The target was a membrin-11-like protein from olive (Olea europaea subsp. europaea), or possibly one domain of it, and the binder was a nanobody of 119 residues. All structures and binding outcomes described here were computed, and none was measured.

Target sequence: MATGGGGNLSELYSNSKRLLLKTRDALERLERLEYKSSSVSSSLSTSNGVVSGTSDDPSIVIRRDIIQIQSLCSDMDRLWRSIAAKSQRDLWKIKVKQVAEEVDSLKASLDKYVSRHQ

Starting nanobody: QVQLQESGGGLVQAGGSLRLSCAASGTDVSDYIMGWYRQAPGKQREWVAGINNFGLTLYADFVKGRFTISRDNAKNTVFLQMNSLKPEDTAVYYCNRGGGFFEEDTGPWGKGTQVTVSS

Backbone model:
């Protein structure tokens, strides 16, 4: 853990948490736009022109981030299994499981959103 | 042009505190995820903390409990309050705007602010 290998697991975990924050934020904003679109105020288009065309379909961006978090989870899953100290191995098992559960929840929420807009 | 200016770093003894500031221009910090990162010599830049516009905060495991990220929308500024500093916190600290709505995170990075913690 304190060696170079342990730094990799901690770094991957920190990256996964950062991406979870980004993905949750993006999904919350996407769902809030849906709410606004179902009201009269959603017909105002002046702010939307400022997007500058840099973003693709928001659901595609969110799904790509979810896939990246799942990839980080897969990498972390291999790394924690090789930790020799049981207490640290058990700790990291829980941390990685929690990330996997959070990303599964975000994927389910995104799938539900996409289903409503097909 | 988006510009982010970090300040508030310096030399401090272990156990001390510093408050970093990130003043933004050309963007509204309340519209984005804002984050703090750090890079020690010879190491990769690593994420420290983030705050979204809904008030959700997340921290890297190594700093949780000692650092607090916050935002002052009226000043268009993001802060990192760093307490109980350790020599291993020595690094250049950068703020960064996450991607806009549904955008990927992108650079470029500014100069940052040096934090040096003496033992």

Residues are numbered sequentially along each chain, without an antibody numbering scheme. The site was largely helical and centred on the stretch from target Tyr13 to Arg32, where Leu21 and Leu30 lay among charged residues such as Lys17, Arg18, Lys22, Asp25 and Arg29. The starting nanobody met it with all three CDR loops and part of its framework. Each step changed the best binder so far, termed the baseline.

The first step combined I33Q in CDR1 with N53T in CDR2. Ile33 had packed against target Leu21, Lys22 and Asp25, and Asn53 had hydrogen-bonded to Arg29. Introducing the pair lowered the predicted affinity, and it was discarded. No reliable pose emerged. A polar glutamine may have been a poor partner for Leu21, although the two changes could not be separated.

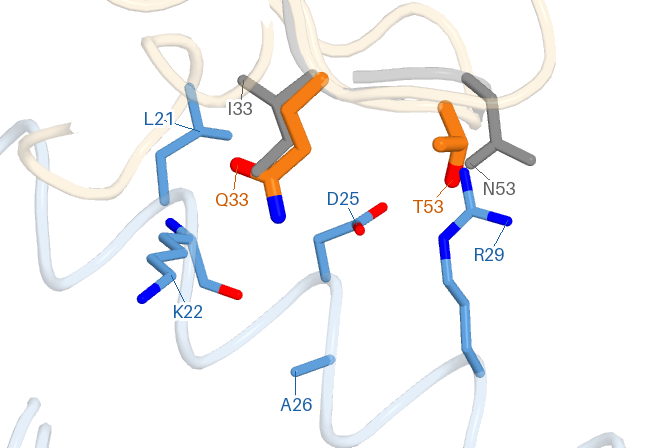
I33Q and N53T overlaid on the earlier pose near target Leu21, Lys22, Asp25 and Arg29, with old side chains in gray, new ones in orange and target residues in blue. The close-ups each come from a single predicted structure, whose polar contacts are dashed; the description keeps to bonds found in a majority of the models.

The second step paired Y32S in CDR1 with F102Q in CDR3. Tyr32 had only grazed target Arg29, whereas Phe102 had rested on Leu30 and Pro58. This variant was predicted to bind more loosely and was set aside. It could not be placed with confidence, perhaps because glutamine covered that nonpolar patch poorly, though the loss of Tyr32 may also have mattered.

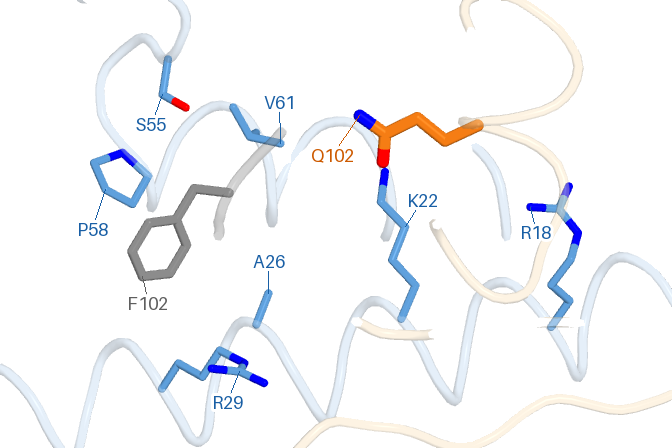
F102Q overlaid on the earlier pose, with target Lys22, Ala26, Arg29, Pro58 and Val61.

Next came I33L and G99N. Ile33 lay against target Leu21, Lys22 and Asp25, while Gly99 in CDR3 had no steady partner. Modelling placed the variant above the baseline, and both changes were carried forward. Leu33 kept the same partners and Asn99 found none, but the pose shifted. Framework Asp61 gained packing and a hydrogen bond with target Ser10, and binder Lys64 approached the like-charged target Lys95. Binder Asn52 lost its hydrogen bond to Asp25, and Phe54 left Arg29. The benefit may have come from this reseating, which could not be assigned to either change alone.

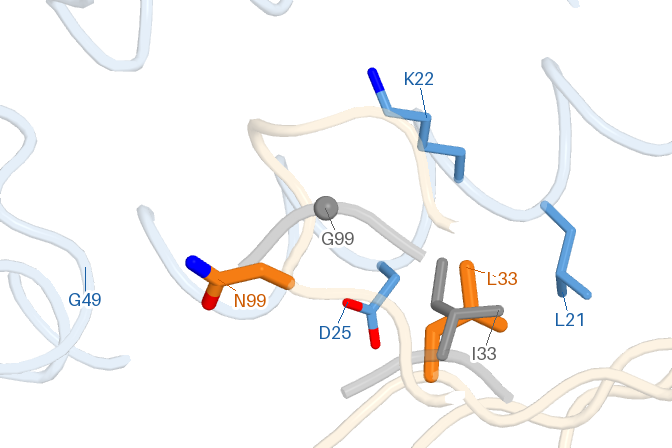
I33L and G99N, with target Leu21, Lys22, Asp25 and Gly49.

The fourth step was N52A, at a CDR2 residue that packed against target Leu21 and Asp25. Introducing it sharply lowered the predicted affinity, so Asn52 stayed. No dependable pose was found, suggesting that this version of the loop relied on the asparagine for packing or shape.

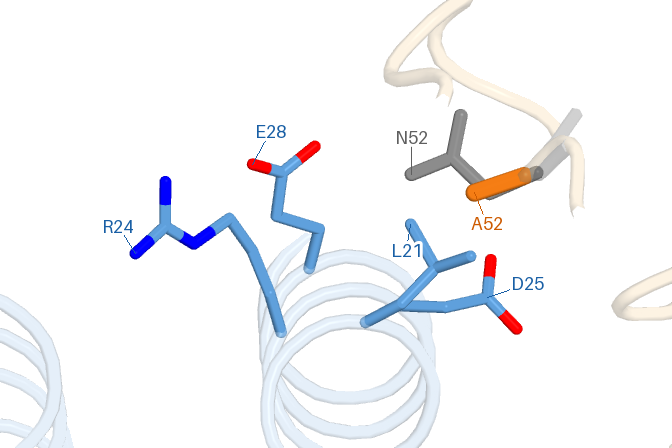
N52A, with target Leu21, Arg24, Asp25 and Glu28.

N53S was then combined with E103S in CDR3. By this point Asn53 only brushed target Asp25, Glu28 and Arg32, and Glu103 lightly touched Arg18 and Lys22. The variant was predicted to bind more tightly and became the baseline. Ser53 hydrogen-bonded to Asp25 through both backbone and side chain, while Ser103 merely grazed Lys22. A short hydroxyl side chain can partner a carboxylate at close range, which offered a plausible explanation, although neither change was tested alone.

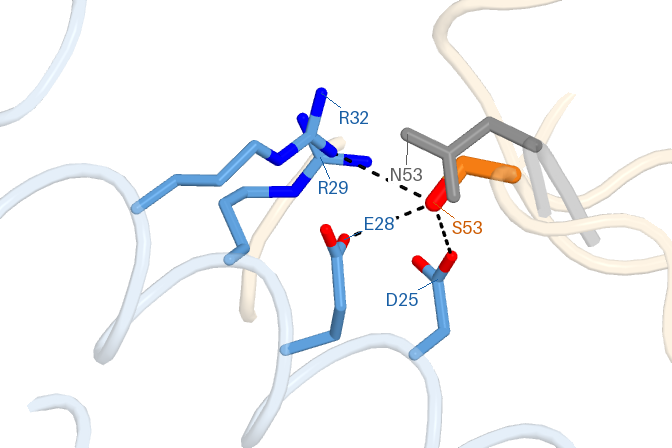
N53S, with target Asp25, Glu28, Arg29 and Arg32.

The sixth step joined L58P in CDR2 to F101W in CDR3. Leu58 had packed against target Lys17 and Leu21, and Phe101 against Arg29, Leu30, Leu33 and Pro58. Modelling put the pair far below the baseline, and it was dropped. The complex had no reliable pose. Proline may have distorted the binder's backbone, or tryptophan may have been too large for the space that phenylalanine filled.

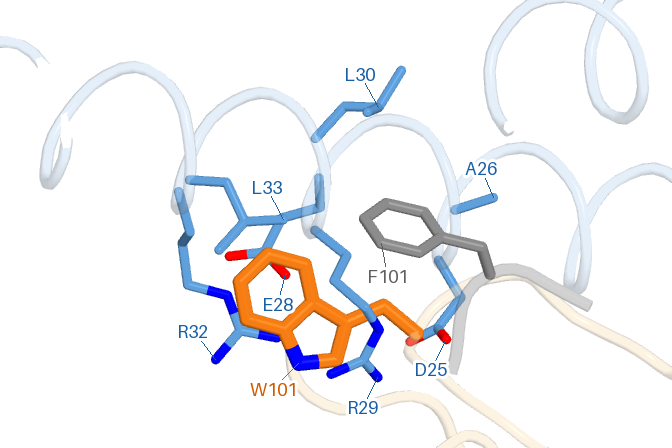
F101W overlaid on the earlier pose, with target Ala26, Arg29, Leu30 and Leu33.

The seventh step made N52Y and L58D, replacing residues that shared target Leu21 and also touched Asp25 and Lys17, respectively. Introducing them greatly reduced the predicted affinity, and neither was kept. The nanobody adopted a different pose, with Tyr52 against target Ala100, Glu101 and Asp104, and Asp58 in a salt bridge with target Lys97. A bulky ring and a charge beside Leu21 probably made the original site unfavourable.

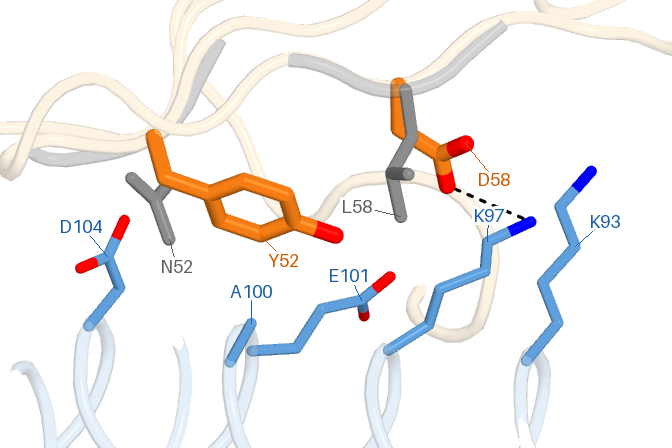
N52Y and L58D with the old binder overlaid on the new pose, near target Lys97, Ala100, Glu101 and Asp104.

L33K followed, at a leucine then resting on target Leu21 and Lys22. The variant was predicted to bind far more loosely and was rejected. It yielded no trustworthy pose. The likely difficulty was a positive charge placed against a nonpolar leucine and close to the target's own Lys22 and Arg18.

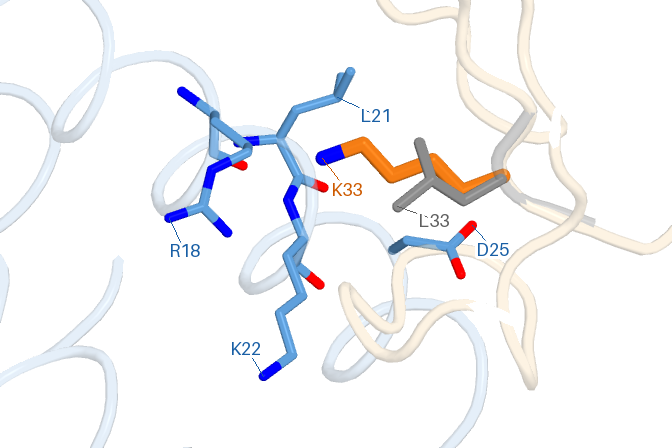
L33K overlaid on the earlier pose, with target Arg18, Leu21, Lys22 and Asp25.

The ninth step combined L33P with L56D in CDR2. Both leucines had packed against target Leu21, with Leu33 also reaching Lys22 and Leu56 reaching Arg24. Modelling ranked the pair far beneath the baseline, which was retained. No pose could be assigned confidently. Aspartate might in principle have paired with Arg24, but the changes together presumably stripped too much nonpolar cover from Leu21, and proline may have strained CDR1.

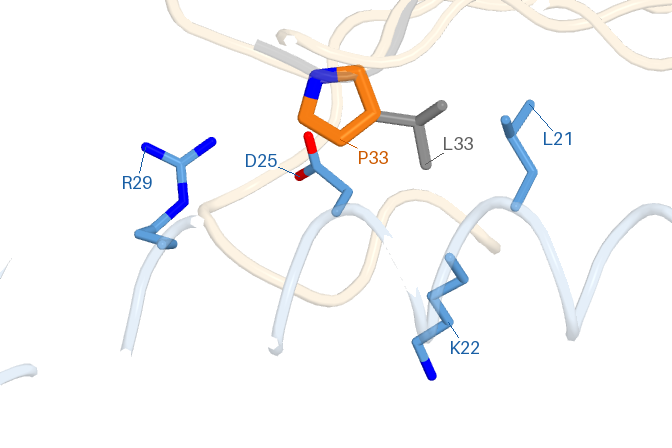
L33P overlaid on the earlier pose, with target Leu21, Lys22, Asp25 and Arg29.

In the tenth step, L56E and L58T replaced two leucines that lay on target Leu21 and reached Arg24 and Lys17, respectively. Introducing them caused a large fall in predicted affinity, and both leucines stayed. The pose was again uncertain. These basic target residues may have served mainly as packing surfaces, through the hydrocarbon parts of their side chains, so that more polar partners offered little.

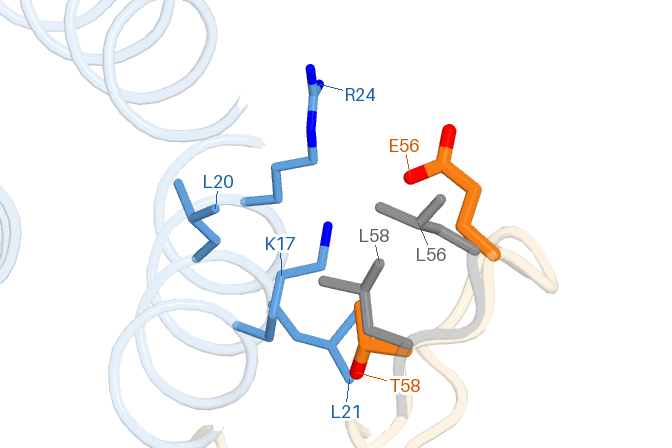
L56E and L58T overlaid on the earlier pose, with target Lys17, Leu20, Leu21 and Arg24.

Y32E was next paired with L56I. Tyr32 made only slight contact with target Arg29, and Leu56 packed against Leu21 and Arg24. The pair was predicted to bind much more loosely and was not kept. No convincing pose resulted, and the earlier contacts did not readily explain so large a loss. Tyr32 may have supported its own loop, or the branching of isoleucine may have fitted poorly.

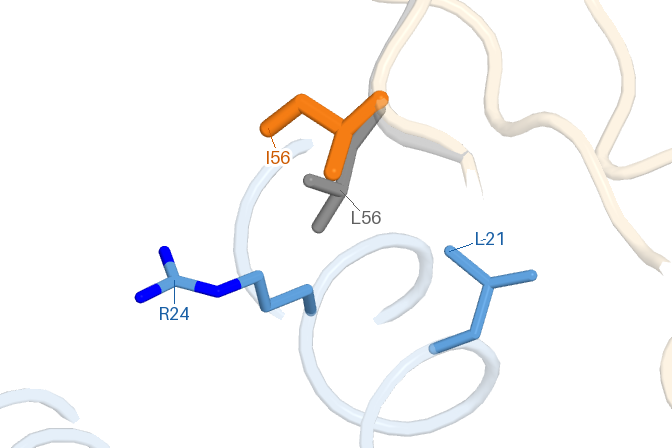
L56I overlaid on the earlier pose, with target Leu21 and Arg24.

The twelfth step repeated N52A, now on a baseline carrying Ser53 and Ser103. Asn52 still packed against target Leu21 and Asp25. Modelling placed this variant above the baseline, and it was adopted. Ala52 lay against Asp25, and binder Phe54 gained packing on the same residue. With Ser53 supplying hydrogen bonds, the asparagine may have become dispensable, letting a smaller side chain seat the loop more closely. The same change had thus given opposite results on binders that differed at only two positions.

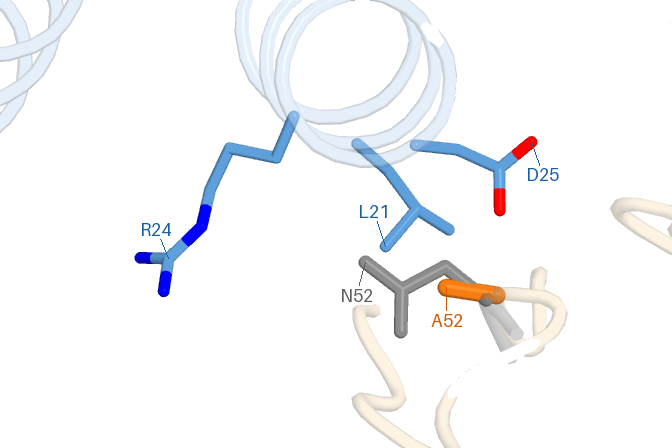
N52A, with target Leu21, Arg24 and Asp25.

M34F altered a CDR1 residue with no steady target contact. Introducing it left the predicted affinity about the same, and Met34 was retained. Phe34 likewise found no partner. Binder Ala52 gained contact with target Leu21 while Phe102 lost Val61, small adjustments that may have offset each other.

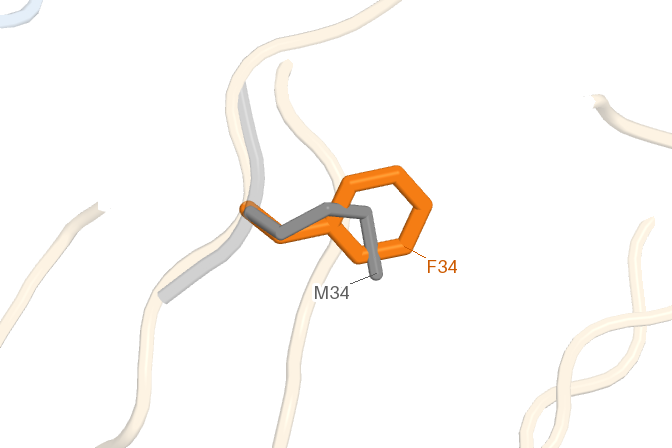
M34F, with no target residue close enough to be drawn.

The fourteenth step was F102L, at a CDR3 ring that now packed against target Asp56 and Val61. The variant was predicted to bind much like the baseline and was not adopted. Leu102 only skimmed Lys22 and Val61, which suggested that the ring's packing contributed little in this pose.

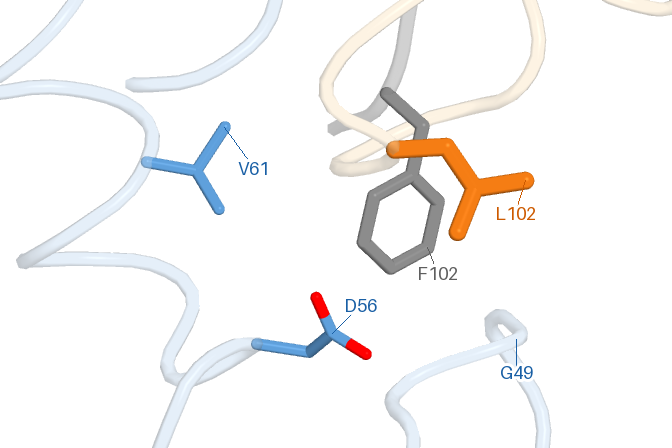
F102L, with target Gly49, Asp56 and Val61.

S103Q lengthened a CDR3 side chain that had only grazed target Lys22. Modelling placed it level with the baseline, so serine stayed. Gln103 made no lasting contact, as would be expected of a position facing mostly solvent.

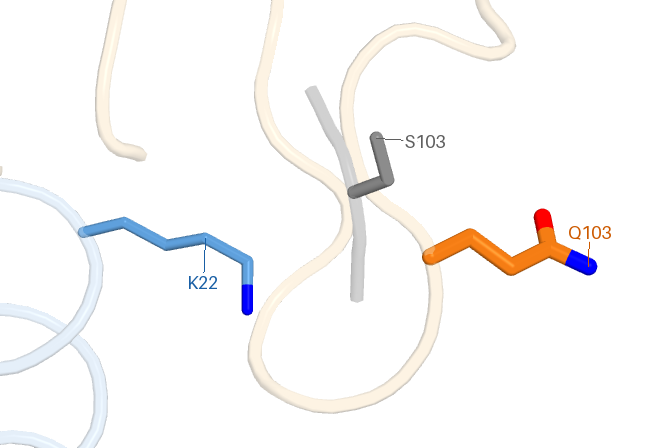
S103Q, with target Lys22.

F54Y added a hydroxyl to the CDR2 ring that packed against target Arg24, Asp25 and Glu28. Introducing it strongly lowered the predicted affinity, and it was discarded. Tyr54 kept those partners and hydrogen-bonded to the backbone of Leu21, while CDR1 gained contacts with target Asp25, Arg29 and Arg32. In the framework, however, Trp47 lost its packing on target Ser14 and Lys17, and Asp61 its packing on Ser10. Accommodating the hydroxyl may have tilted the nanobody, at a cost that the new bonds did not repay.

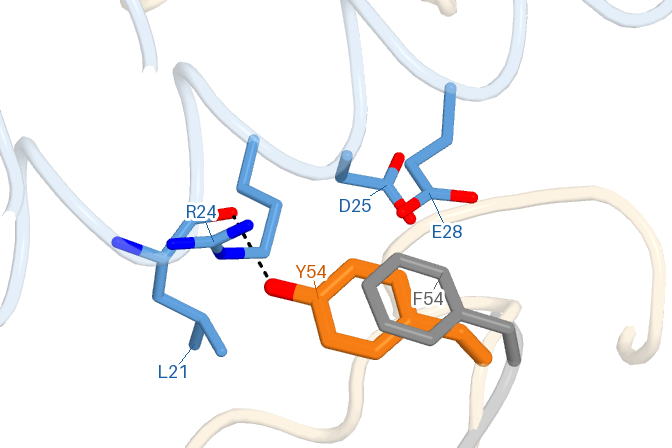
F54Y, with target Leu21, Arg24, Asp25 and Glu28.

L58V shortened the CDR2 side chain lying on target Lys17 and Leu21. The variant was predicted to bind about as tightly as the baseline, which remained unchanged. Val58 kept both partners, and the backbone of binder Tyr59 gained a hydrogen bond to Lys17, while Asp61 lost target Trp92 and Phe102 lost Val61. A smaller nonpolar residue appeared sufficient here.

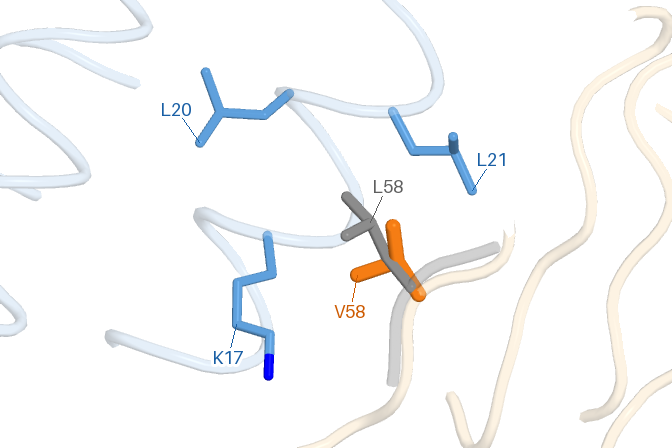
L58V, with target Lys17, Leu20 and Leu21.

The best design was therefore that of the twelfth step, carrying I33L, N52A, N53S, G99N and E103S. It was predicted to bind far better than the starting nanobody, and its interface was modelled with confidence.

Final nanobody: QVQLQESGGGLVQAGGSLRLSCAASGTDVSDYLMGWYRQAPGKQREWVAGIASFGLTLYADFVKGRFTISRDNAKNTVFLQMNSLKPEDTAVYYCNRGNGFFSEDTGPWGKGTQVTVSS

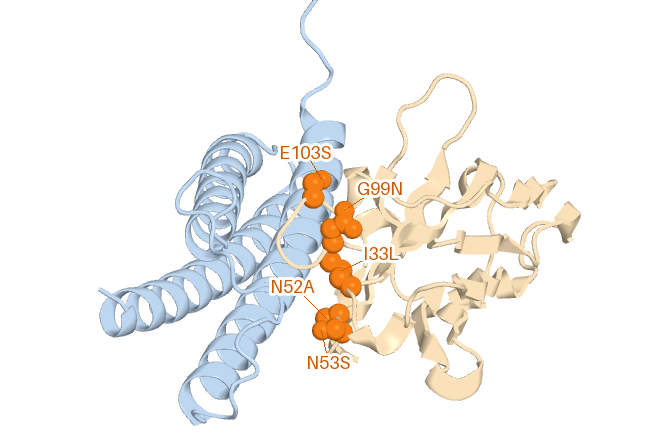
The final complex, with the target in pale blue, the binder in pale orange and side chains that differ from the start as orange spheres.

Taken together, the predictions favoured nonpolar cover for target Leu21, supplied by binder Leu33, Leu56 and either leucine or valine at position 58. At target Asp25 they favoured a compact CDR2, with Ser53 forming hydrogen bonds, Phe54 packing alongside, and alanine at position 52 only once Ser53 and Ser103 were present. In CDR3, Phe101 covered the patch around target Leu30, Leu33 and Pro58, and Glu104 formed a salt bridge with Arg18. Framework Trp47 and Asp61 held the other end of the site, the latter pairing with target Lys95, although these two and Glu104 were never varied. Binder positions 34, 102 and 103 tolerated modest changes. The predictions argued against lysine at position 33 and tyrosine at position 54 and, less firmly because the changes came in pairs, against other polar residues, prolines or added bulk around target Leu21.